Side-chain changes in a minibinder modelled against ATP synthase subunit delta

The starting design was a helical minibinder of 77 residues that laid its first helix across ATP synthase subunit delta from Bacillota. All structures and outcomes described here came from computational prediction, and none was measured at the bench.

Target sequence: MTYGQVLFELGIKKESLQKAQDMLHENEELLSALENPTITKKEKENVVEKLFPDDIKSFLKVVCDNDDIACFDEAVEYYDELKRKTDKIIKAEFDYVTMPKDEQLERIKQYLMKQYQADKVELTLKEEKDLIGGFVLKVGDHVYDNSLSGKMRKLQQKLTWR

Starting design: MSPEQKHVSLLVQRVRIEQAADEFLAFAPFYSPAMRRRQAAEIRRGVDRFRRFAGTDGPEMLERLERTLREVEAAAQ

Structure prediction before any mutation:
Amino acid sequence: MTYGQVLFELGIKKESLQKAQDMLHENEELLSALENPTITKKEKENVVEKLFPDDIKSFLKVVCDNDDIACFDEAVEYYDELKRKTDKIIKAEFDYVTMPKDEQLERIKQYLMKQYQADKVELTLKEEKDLIGGFVLKVGDHVYDNSLSGKMRKLQQKLTWR
Amino acid sequence: MSPEQKHVSLLVQRVRIEQAADEFLAFAPFYSPAMRRRQAAEIRRGVDRFRRFAGTDGPEMLERLERTLREVEAAAQ
Repeated sequence: MTYGQVLFELGIKKESLQKAQDMLHENEELLSALENPTITKKEKENVVEKLFPDDIKSFLKVVCDNDDIACFDEAVEYYDELKRKTDKIIKAEFDYVTMPKDEQLERIKQYLMKQYQADKVELTLKEEKDLIGGFVLKVGDHVYDNSLSGKMRKLQQKLTWR
Repeated sequence: MSPEQKHVSLLVQRVRIEQAADEFLAFAPFYSPAMRRRQAAEIRRGVDRFRRFAGTDGPEMLERLERTLREVEAAAQ
């Protein structure tokens, strides 16, 4: 979402995005090099300078500096959604432990409308005590897990790997 | 870093902070008080990092972020 919004605000042409995607998809060695942590930021920036359209170079350099080139396809998808003008209705599910007040639900809907560029949100509520606390928000393929049970699983995973 | 590259980096940071703030403001009532404080503090640290990196560049972006941070901190109390 961040990089897609930045692409949109910069006014990067769709043609430049497509050319950049084509280069990365068609050149496995190029993508591998830009993802490789042993290659320095300056070396990655030099590659971007030589190979990509002028109007996207600064953007791609920042993405590589942040080690986020793997997010580029998702960023272009978000850019495409921002460019589409539709009377968009999105469906979302909100899993909770404590029933939200009407005012809280309205704020969630407004947030979702802004984030998804939608005119209306159909928000389904689901009580889920197994979360222990917090919430889970599901929008299409995206899951925003801010539950205590989810955080506990992530902490246990980190400790096991150490 | 070129001026164009610095501008993009500032824009990435601004958008990231604003998206985190929008999420916080929408869902703060559903966080524990400790979680609210931790999330608001993280947003503040982000704005502080932005200010240090920006220097004198991007004063309008910084003003936006400082207004957003005041709203976040008010909601965290």

The early part of the binder's first helix rested on a helical face of the target. Binder Val8 sat against target Leu10, Ser58, Phe59 and Val62, while binder Leu11, Val12 and Val15 gathered around target Val6. Polar contacts bordered this strip: binder Gln5 hydrogen-bonded to target Glu45 and Asp65, binder Arg16 and Gln19 to target Tyr3 and Thr2 respectively, and binder Arg14 formed a salt bridge with target Glu9. Further along, binder residues from Asp22 to Tyr31 met a second patch that included target Ile108, Tyr111 and Phe135. Each round changed the binder and compared the result with the working design, the best found up to that point.

Round 1 combined Val8Met, Asp22Phe and Phe30Trp, and gave a far poorer predicted binder. No reliable pose emerged. All three changes enlarged side chains at the interface, and Asp22Phe also removed the charge that had paired with target Lys114. Crowding was a possible cause, but it could not be assigned to any one position.

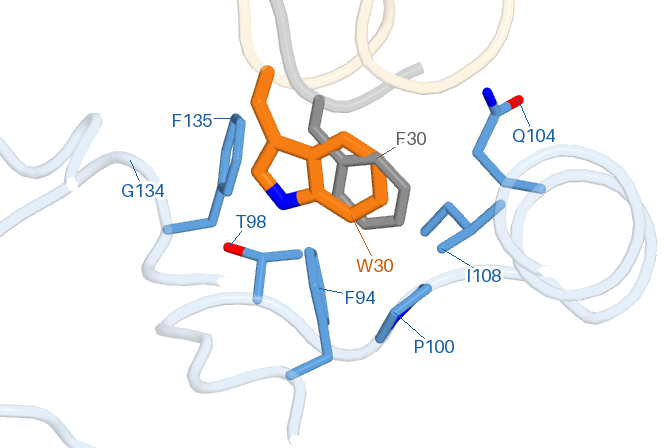
Phe30Trp near target Phe94, Pro100, Gln104 and Ile108, with the old side chain in gray, the new one in orange and target residues in blue. Only one of the repeated predictions is pictured each time, with dashes for its possible hydrogen bonds; the text follows the consensus of the predictions, so the two can differ.

With Val8Met, Val15Arg and Phe27Gln, round 2 underperformed in silico. Met8 and Arg15 kept the neighbours of the valines they replaced, but Gln27 gave up the phenylalanine's packing on target Ile108, Tyr111, Phe135 and Leu137. Binder Leu11 also slipped away from target Val6 and Glu9, suggesting that the longer side chains on either side of it had disturbed the fit.

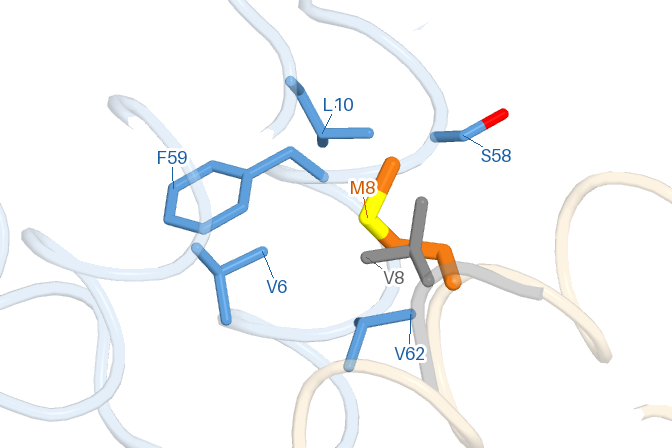
Val8Met among target Val6, Leu10, Ser58, Phe59 and Val62.

Round 3 introduced Val12Asp, Gln19Trp and Asp22Phe, and the variant was predicted to bind much worse. Again it could not be placed with confidence. Val12 had lain against target Tyr3 and Val6, where a carboxylate would probably be costly to bury. Asp22Phe, shared with round 1, was another suspect, and the starting design remained the working design.

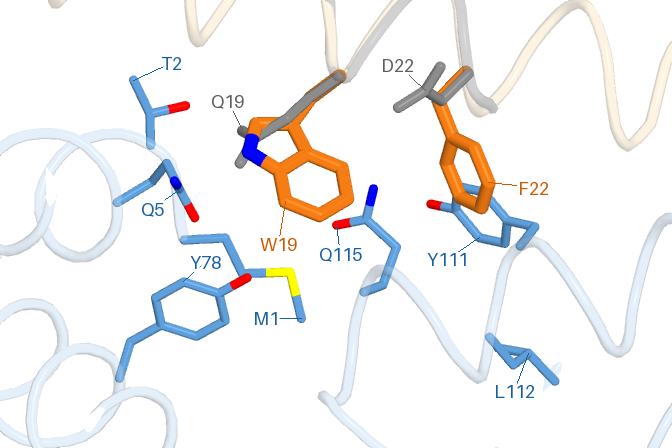
Gln19Trp and Asp22Phe, with the variant laid onto the earlier design's pose, near target Met1, Thr2, Tyr111 and Gln115.

In round 4, Leu25Ile, Ala26Pro and Phe30Tyr made the modelled interaction stronger, and all three were carried forward. None of the new residues held a steady contact, although Ala26 had packed against target Tyr111 and Phe30 against target Phe94, Pro100, Gln104 and Ile108. Proline interrupts a helix's backbone hydrogen bonding, so it may have reshaped this segment and drawn it off the second patch. At the helical face, binder Gln5 gained contact with target Ser58, while binder Leu11 lost touch with target Glu9. The contacts did not readily explain the gain, but they suggested that the second patch was dispensable.

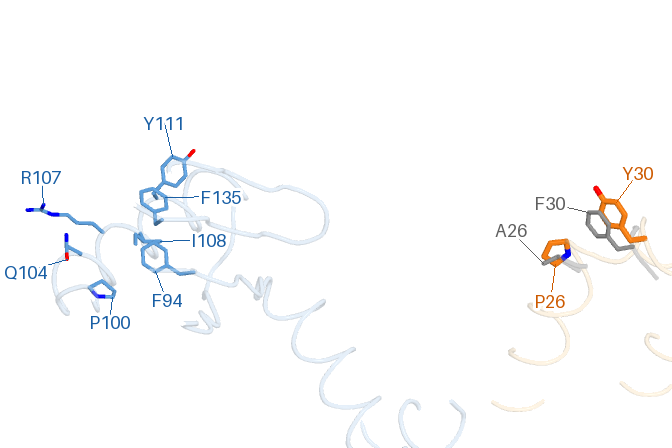
Phe30Tyr and Ala26Pro with target Phe94, Gln104, Ile108, Tyr111 and Phe135.

Ser2Asp, in round 5, left predicted binding about the same. This residue lay in the loop ahead of the first helix and only grazed target Ser58 in either form. Binder Gln5 lost its packing against that serine at no evident cost. Like the other changes that made no difference, this one was not kept.

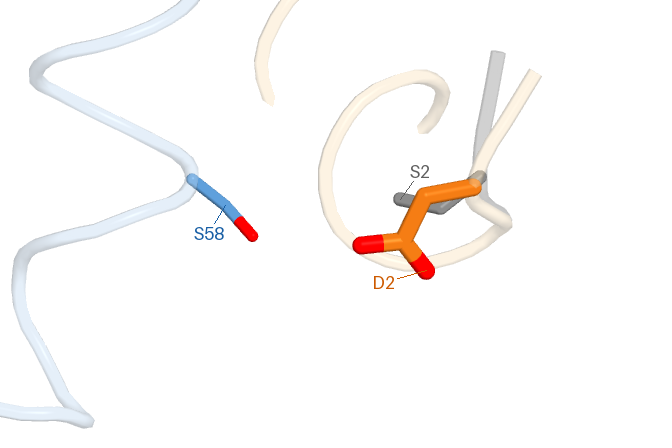
Ser2Asp beside target Ser58.

Round 6 tested Arg16Val, which scored level with the working design in silico. The arginine by now only brushed target Thr2 and Asp68, and the valine settled against Thr2. Neither length nor positive charge seemed necessary at this edge of the interface.

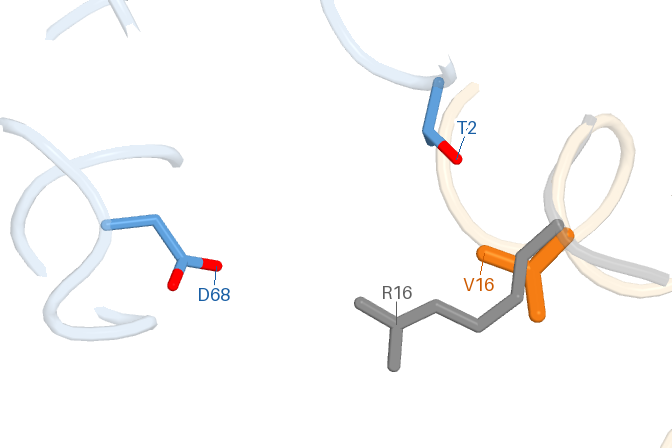
Arg16Val with target Thr2 and Asp68.

The changes of round 7, Val15Asn, Arg16Gln and Gln19Ile, yielded a poorer predicted binder. Val15 had fitted against target Thr2, Gln5 and Val6, whereas the polar asparagine hardly reached them. Gln16 and Ile19 both packed against target Thr2, but position 19 lost its hydrogen bond there and its contact with target Met1. Binder Gln5 also left target Ser58. The loosened packing at position 15 was a plausible cause, though it was not isolated.

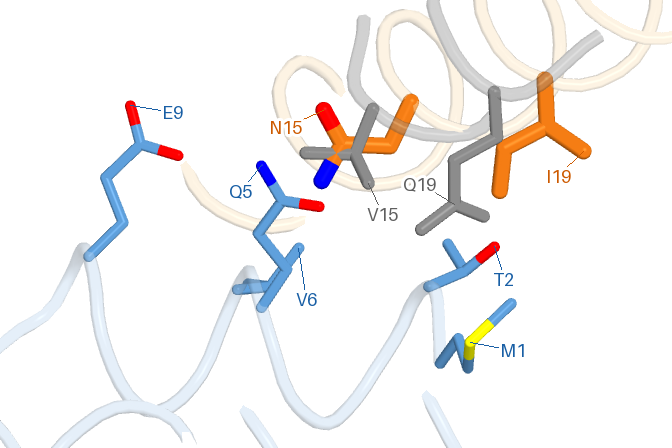
Val15Asn and Gln19Ile near target Met1, Thr2, Gln5, Val6 and Glu9.

Round 8 brought Val8Ile, Arg14Gln and Arg16Ile together, and the modelled interaction became much weaker. Ile8 occupied the same pocket as the valine, Ile16 lay against target Thr2, and binder Glu4 gained a hydrogen bond to target Ser58. The neutral Gln14, however, no longer reached target Glu9. The missing salt bridge was the clearest loss, although the extra methyl group at position 8 might also have fitted poorly.

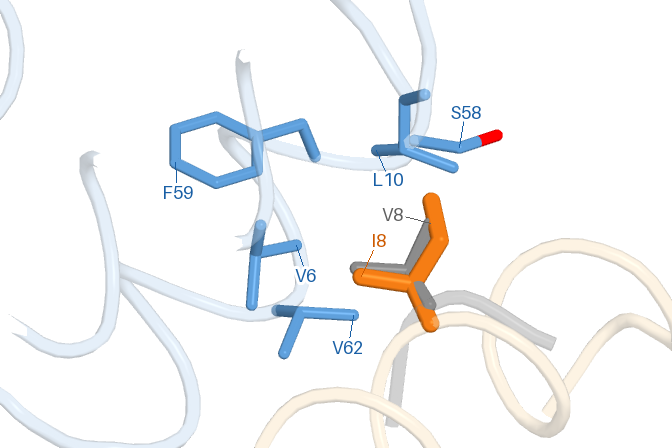
Val8Ile among target Val6, Leu10, Ser58, Phe59 and Val62.

Glu4Met, Val8Ile and Leu11Gly, in round 9, scored far below the working design in silico. Met4 gained packing on target Ser58, and Ile8 again kept the valine's partners. Leu11 had covered target Val6 and Leu10, but glycine barely met Val6, and the adjacent binder Val12 lost that residue too. Glycine has no side chain and favors helices poorly, so it probably both hollowed the hydrophobic strip and loosened its backbone.

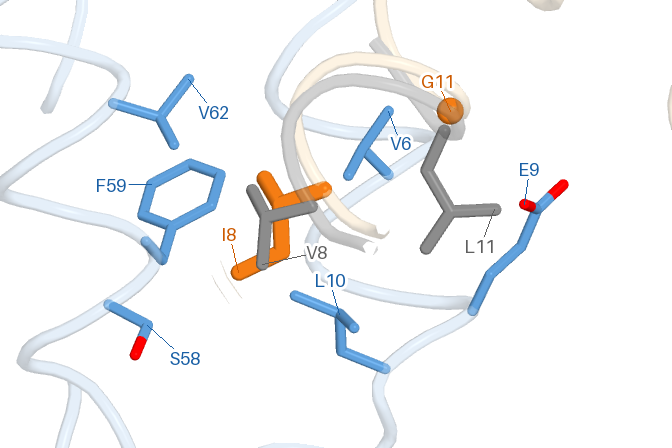
Val8Ile and Leu11Gly facing target Val6, Glu9, Leu10, Phe59 and Val62.

Round 10 made Gln5Arg, Gln19Asp and Glu66Lys, and predicted binding was far worse. Arg5 formed salt bridges with target Glu45 and Asp65 and kept the contacts with target Lys61 and Val62, but not Ser58. Asp19 retained the hydrogen bond to target Thr2 while losing Met1, and position 66, in the binder's third helix, stayed out of contact. These differences did not account for so large a decline. Exposed salt bridges often yield little once the cost of shedding water is paid, and the nearby target Lys61 may have opposed another positive charge.

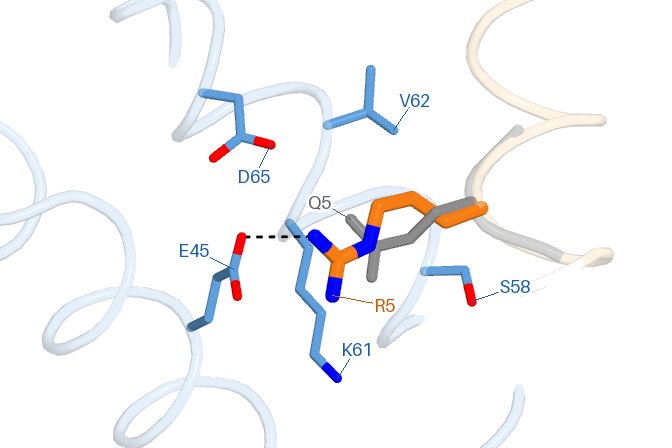
Gln5Arg with target Glu45, Ser58, Lys61, Val62 and Asp65.

The lone change of round 11, Arg14Asp, produced a far poorer predicted binder. The salt bridge to target Glu9 disappeared, and the aspartate found no other partner. A long, positive side chain had given way to a short one bearing the same charge as the glutamate. Here the loss belonged to position 14 alone, and it supported the inference that the broken ion pair had mattered in round 8.

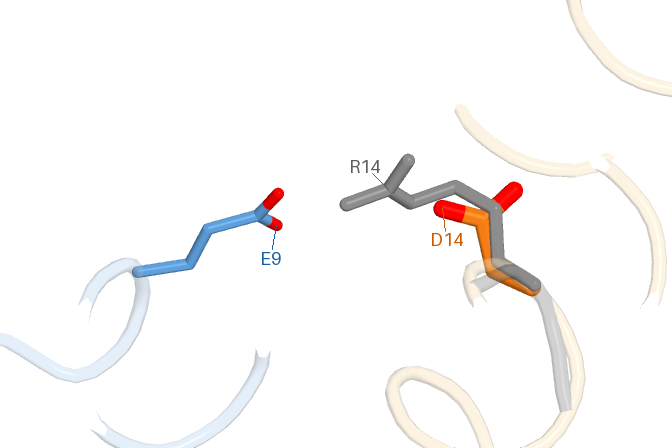
Arg14Asp opposite target Glu9.

Round 12, comprising Arg16Lys, Gln19Asp and Tyr30Phe, underperformed the working design in silico. Lys16 packed against target Thr2, and Asp19 again kept the hydrogen bond to that residue while losing target Met1. Restoring phenylalanine at position 30 did not restore its former contacts. Such modest differences left the cause unclear.

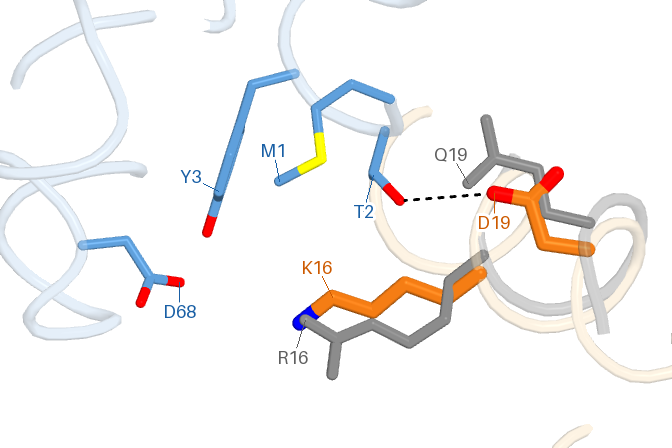
Gln19Asp and Arg16Lys near target Met1, Thr2, Tyr3 and Asp68.

With Ser2Met, Leu11Arg and Arg14Gln in round 13, the modelled interaction weakened sharply. Gln14 lost target Glu9, and Arg11 took over the salt bridge, keeping contact with target Val6 but giving up Leu10. Met2 had no lasting contact, and binder Gln5 came off target Ser58. Supplying the charge from one helical turn earlier was evidently no remedy, perhaps because it cost the strip its leucine.

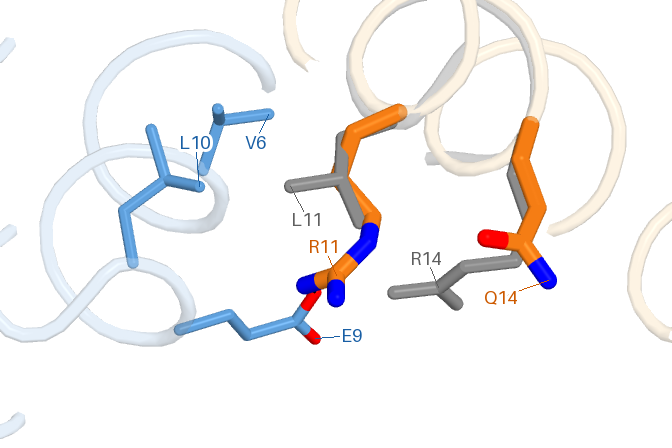
Leu11Arg and Arg14Gln with target Val6, Glu9 and Leu10.

Round 14 tried Gln19Tyr, and the design was predicted to bind about as well as before. The tyrosine lay against target Met1 and Thr2 without the glutamine's hydrogen bond. That bond therefore appeared replaceable, and this end of the site had room for an aromatic ring.

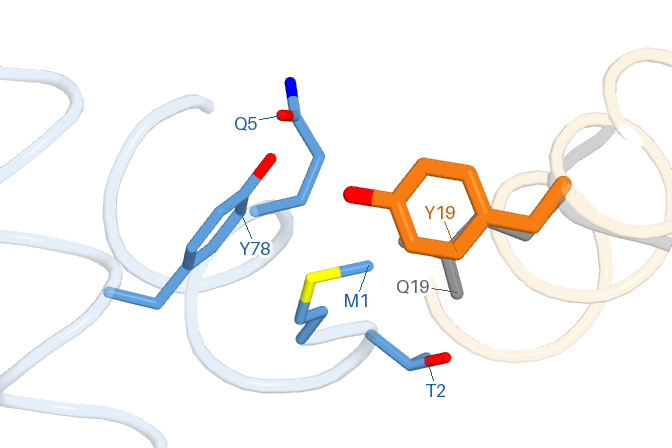
Gln19Tyr near target Met1, Thr2, Gln5 and Tyr78.

Tyr31Leu, Glu60Asp and Glu71Arg, in round 15, gave a better predicted binder, which became the working design. Position 31 lay in the loop after the binder's first helix and the other two in its third helix, and none engaged the target before or after. The gain may have come through the binder's own fold or overall charge, but the contacts offered no explanation and no single change could be credited.

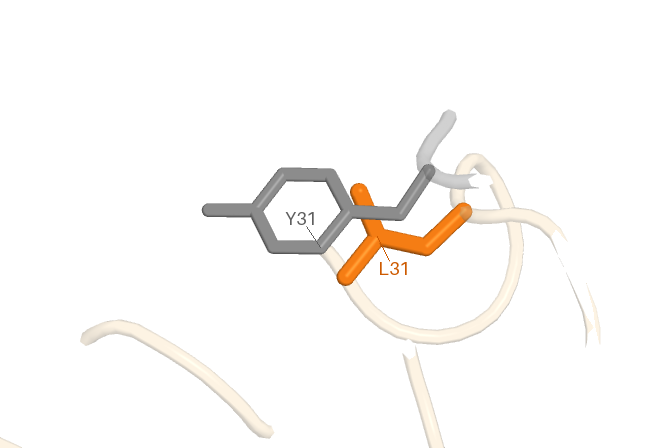
Tyr31Leu, with no target residue close enough to be drawn.

In round 16, Pro26Gly neither strengthened nor weakened the modelled interaction appreciably. Both residues stayed clear of the target. Proline itself was thus not required, although glycine also tends to break helices and might have preserved a similar local shape.

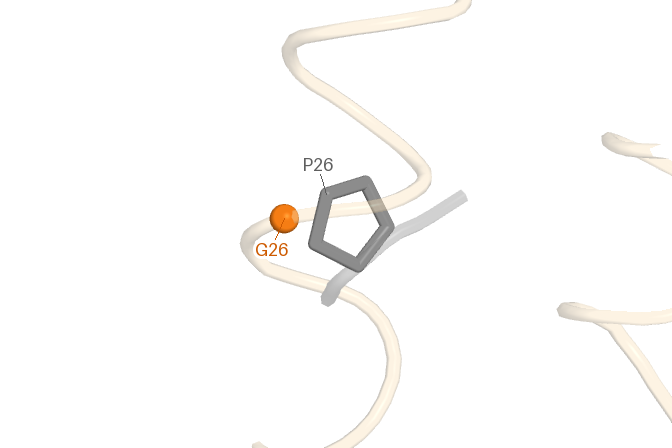
Pro26Gly, with no target residue near enough to show.

Round 17 combined Gln19Asp, Met61Gln and Thr68Ala, and performed on a par with the working design in silico. Asp19 only skimmed target Thr2, to which the glutamine had hydrogen-bonded, and the two third-helix positions made no steady contact. The aspartate was tolerated in this setting, which made it a less convincing sole cause of the declines in rounds 10 and 12.

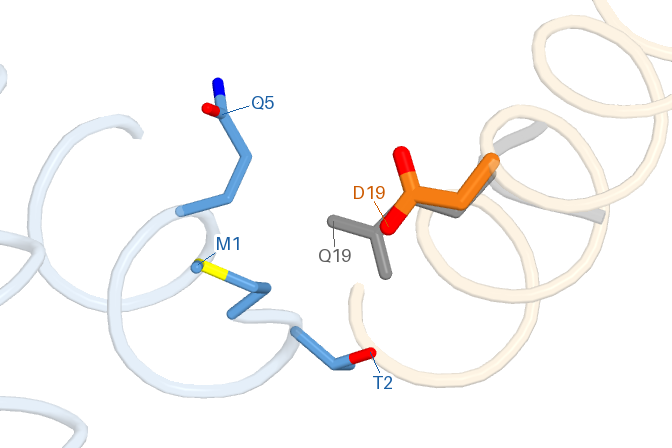
Gln19Asp beside target Met1, Thr2 and Gln5.

Phe27Ser, in round 18, outperformed the working design in silico and was kept. The phenylalanine had packed into the second patch in the starting design but no longer held any target contact, and neither did the serine. Replacing an idle hydrophobic ring with a small polar group may have suited the binder's surface or discouraged a competing placement. The glutamine tried here in round 2 was not directly comparable, since it came with other changes while the ring was still engaged.

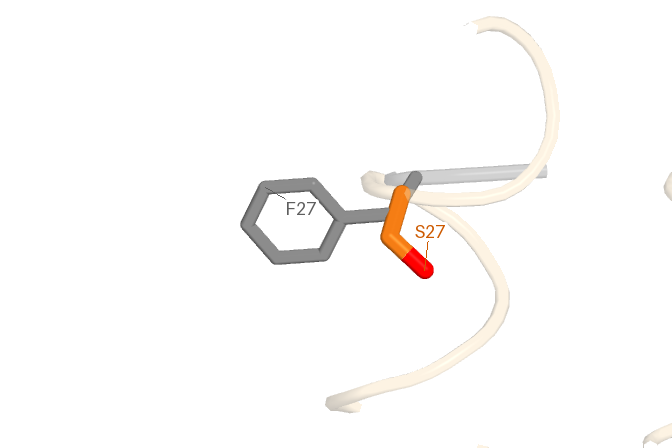
Phe27Ser, with no target residue within drawing range.

Round 19 introduced Glu4Pro, Ser9Pro and Gln19Met, and the variant was predicted to bind worse. It also adopted a different pose. Pro9 lost the serine's contact with target Val62, position 4 moved from the edge of target Ser58 to that of Thr2, and position 19 left target Met1 and Thr2 to graze Asp55 and Ser58. The prolines probably distorted the stretch of helix that presented the binding residues, unlike Pro26, which lay beyond it.

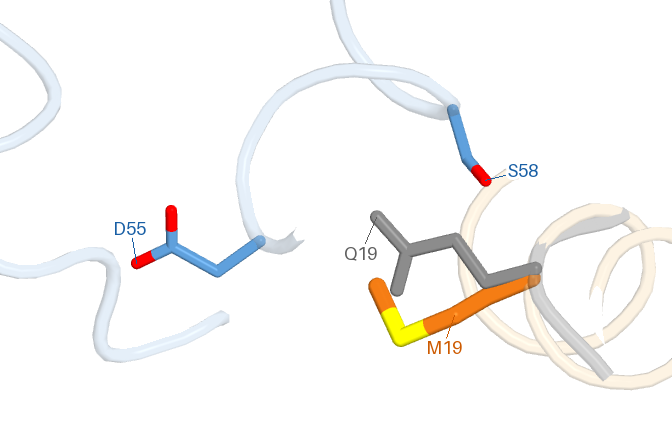
Gln19Met near target Asp55 and Ser58, with the old binder laid onto the new pose.

The best design overall was that of round 18, carrying Leu25Ile, Ala26Pro, Phe27Ser, Phe30Tyr, Tyr31Leu, Glu60Asp and Glu71Arg. It was a far better predicted binder than the starting design, with a confidently modelled interface, although none of its changed residues made steady contact with the target.

Final design: MSPEQKHVSLLVQRVRIEQAADEFIPSAPYLSPAMRRRQAAEIRRGVDRFRRFAGTDGPDMLERLERTLRRVEAAAQ

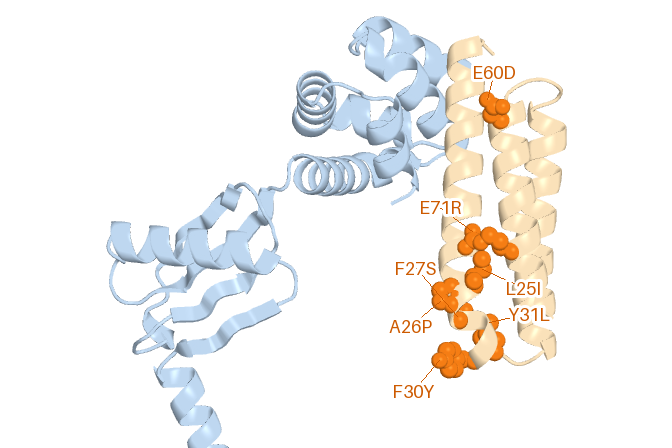
The final complex, with the target in pale blue, the binder in pale orange and the side chains that differ from the start as orange spheres.

Taken together, the predictions favored an unbroken helix on the target's helical face, with no need for the patch around target Tyr111 and Phe135. Modestly sized hydrophobic side chains carried the interface: binder Val8 against target Leu10, Ser58, Phe59 and Val62, and binder Leu11, Val12 and Val15 around target Val6. The best-supported single preference was for a positive side chain, binder Arg14, opposite target Glu9. The best design also retained binder Ser9 against target Val62 and a neutral Gln5 hydrogen-bonded to target Glu45, while binder positions 2, 16 and 19 accepted other residues. Away from the interface, the predictions preferred serine to an unused phenylalanine at position 27. They argued against removing or reversing the charge at position 14 and, on the weaker evidence of combined changes, against arginine at position 5, larger residues at position 8, polar or charged residues in the hydrophobic strip, and glycine or proline within the binding stretch of the helix.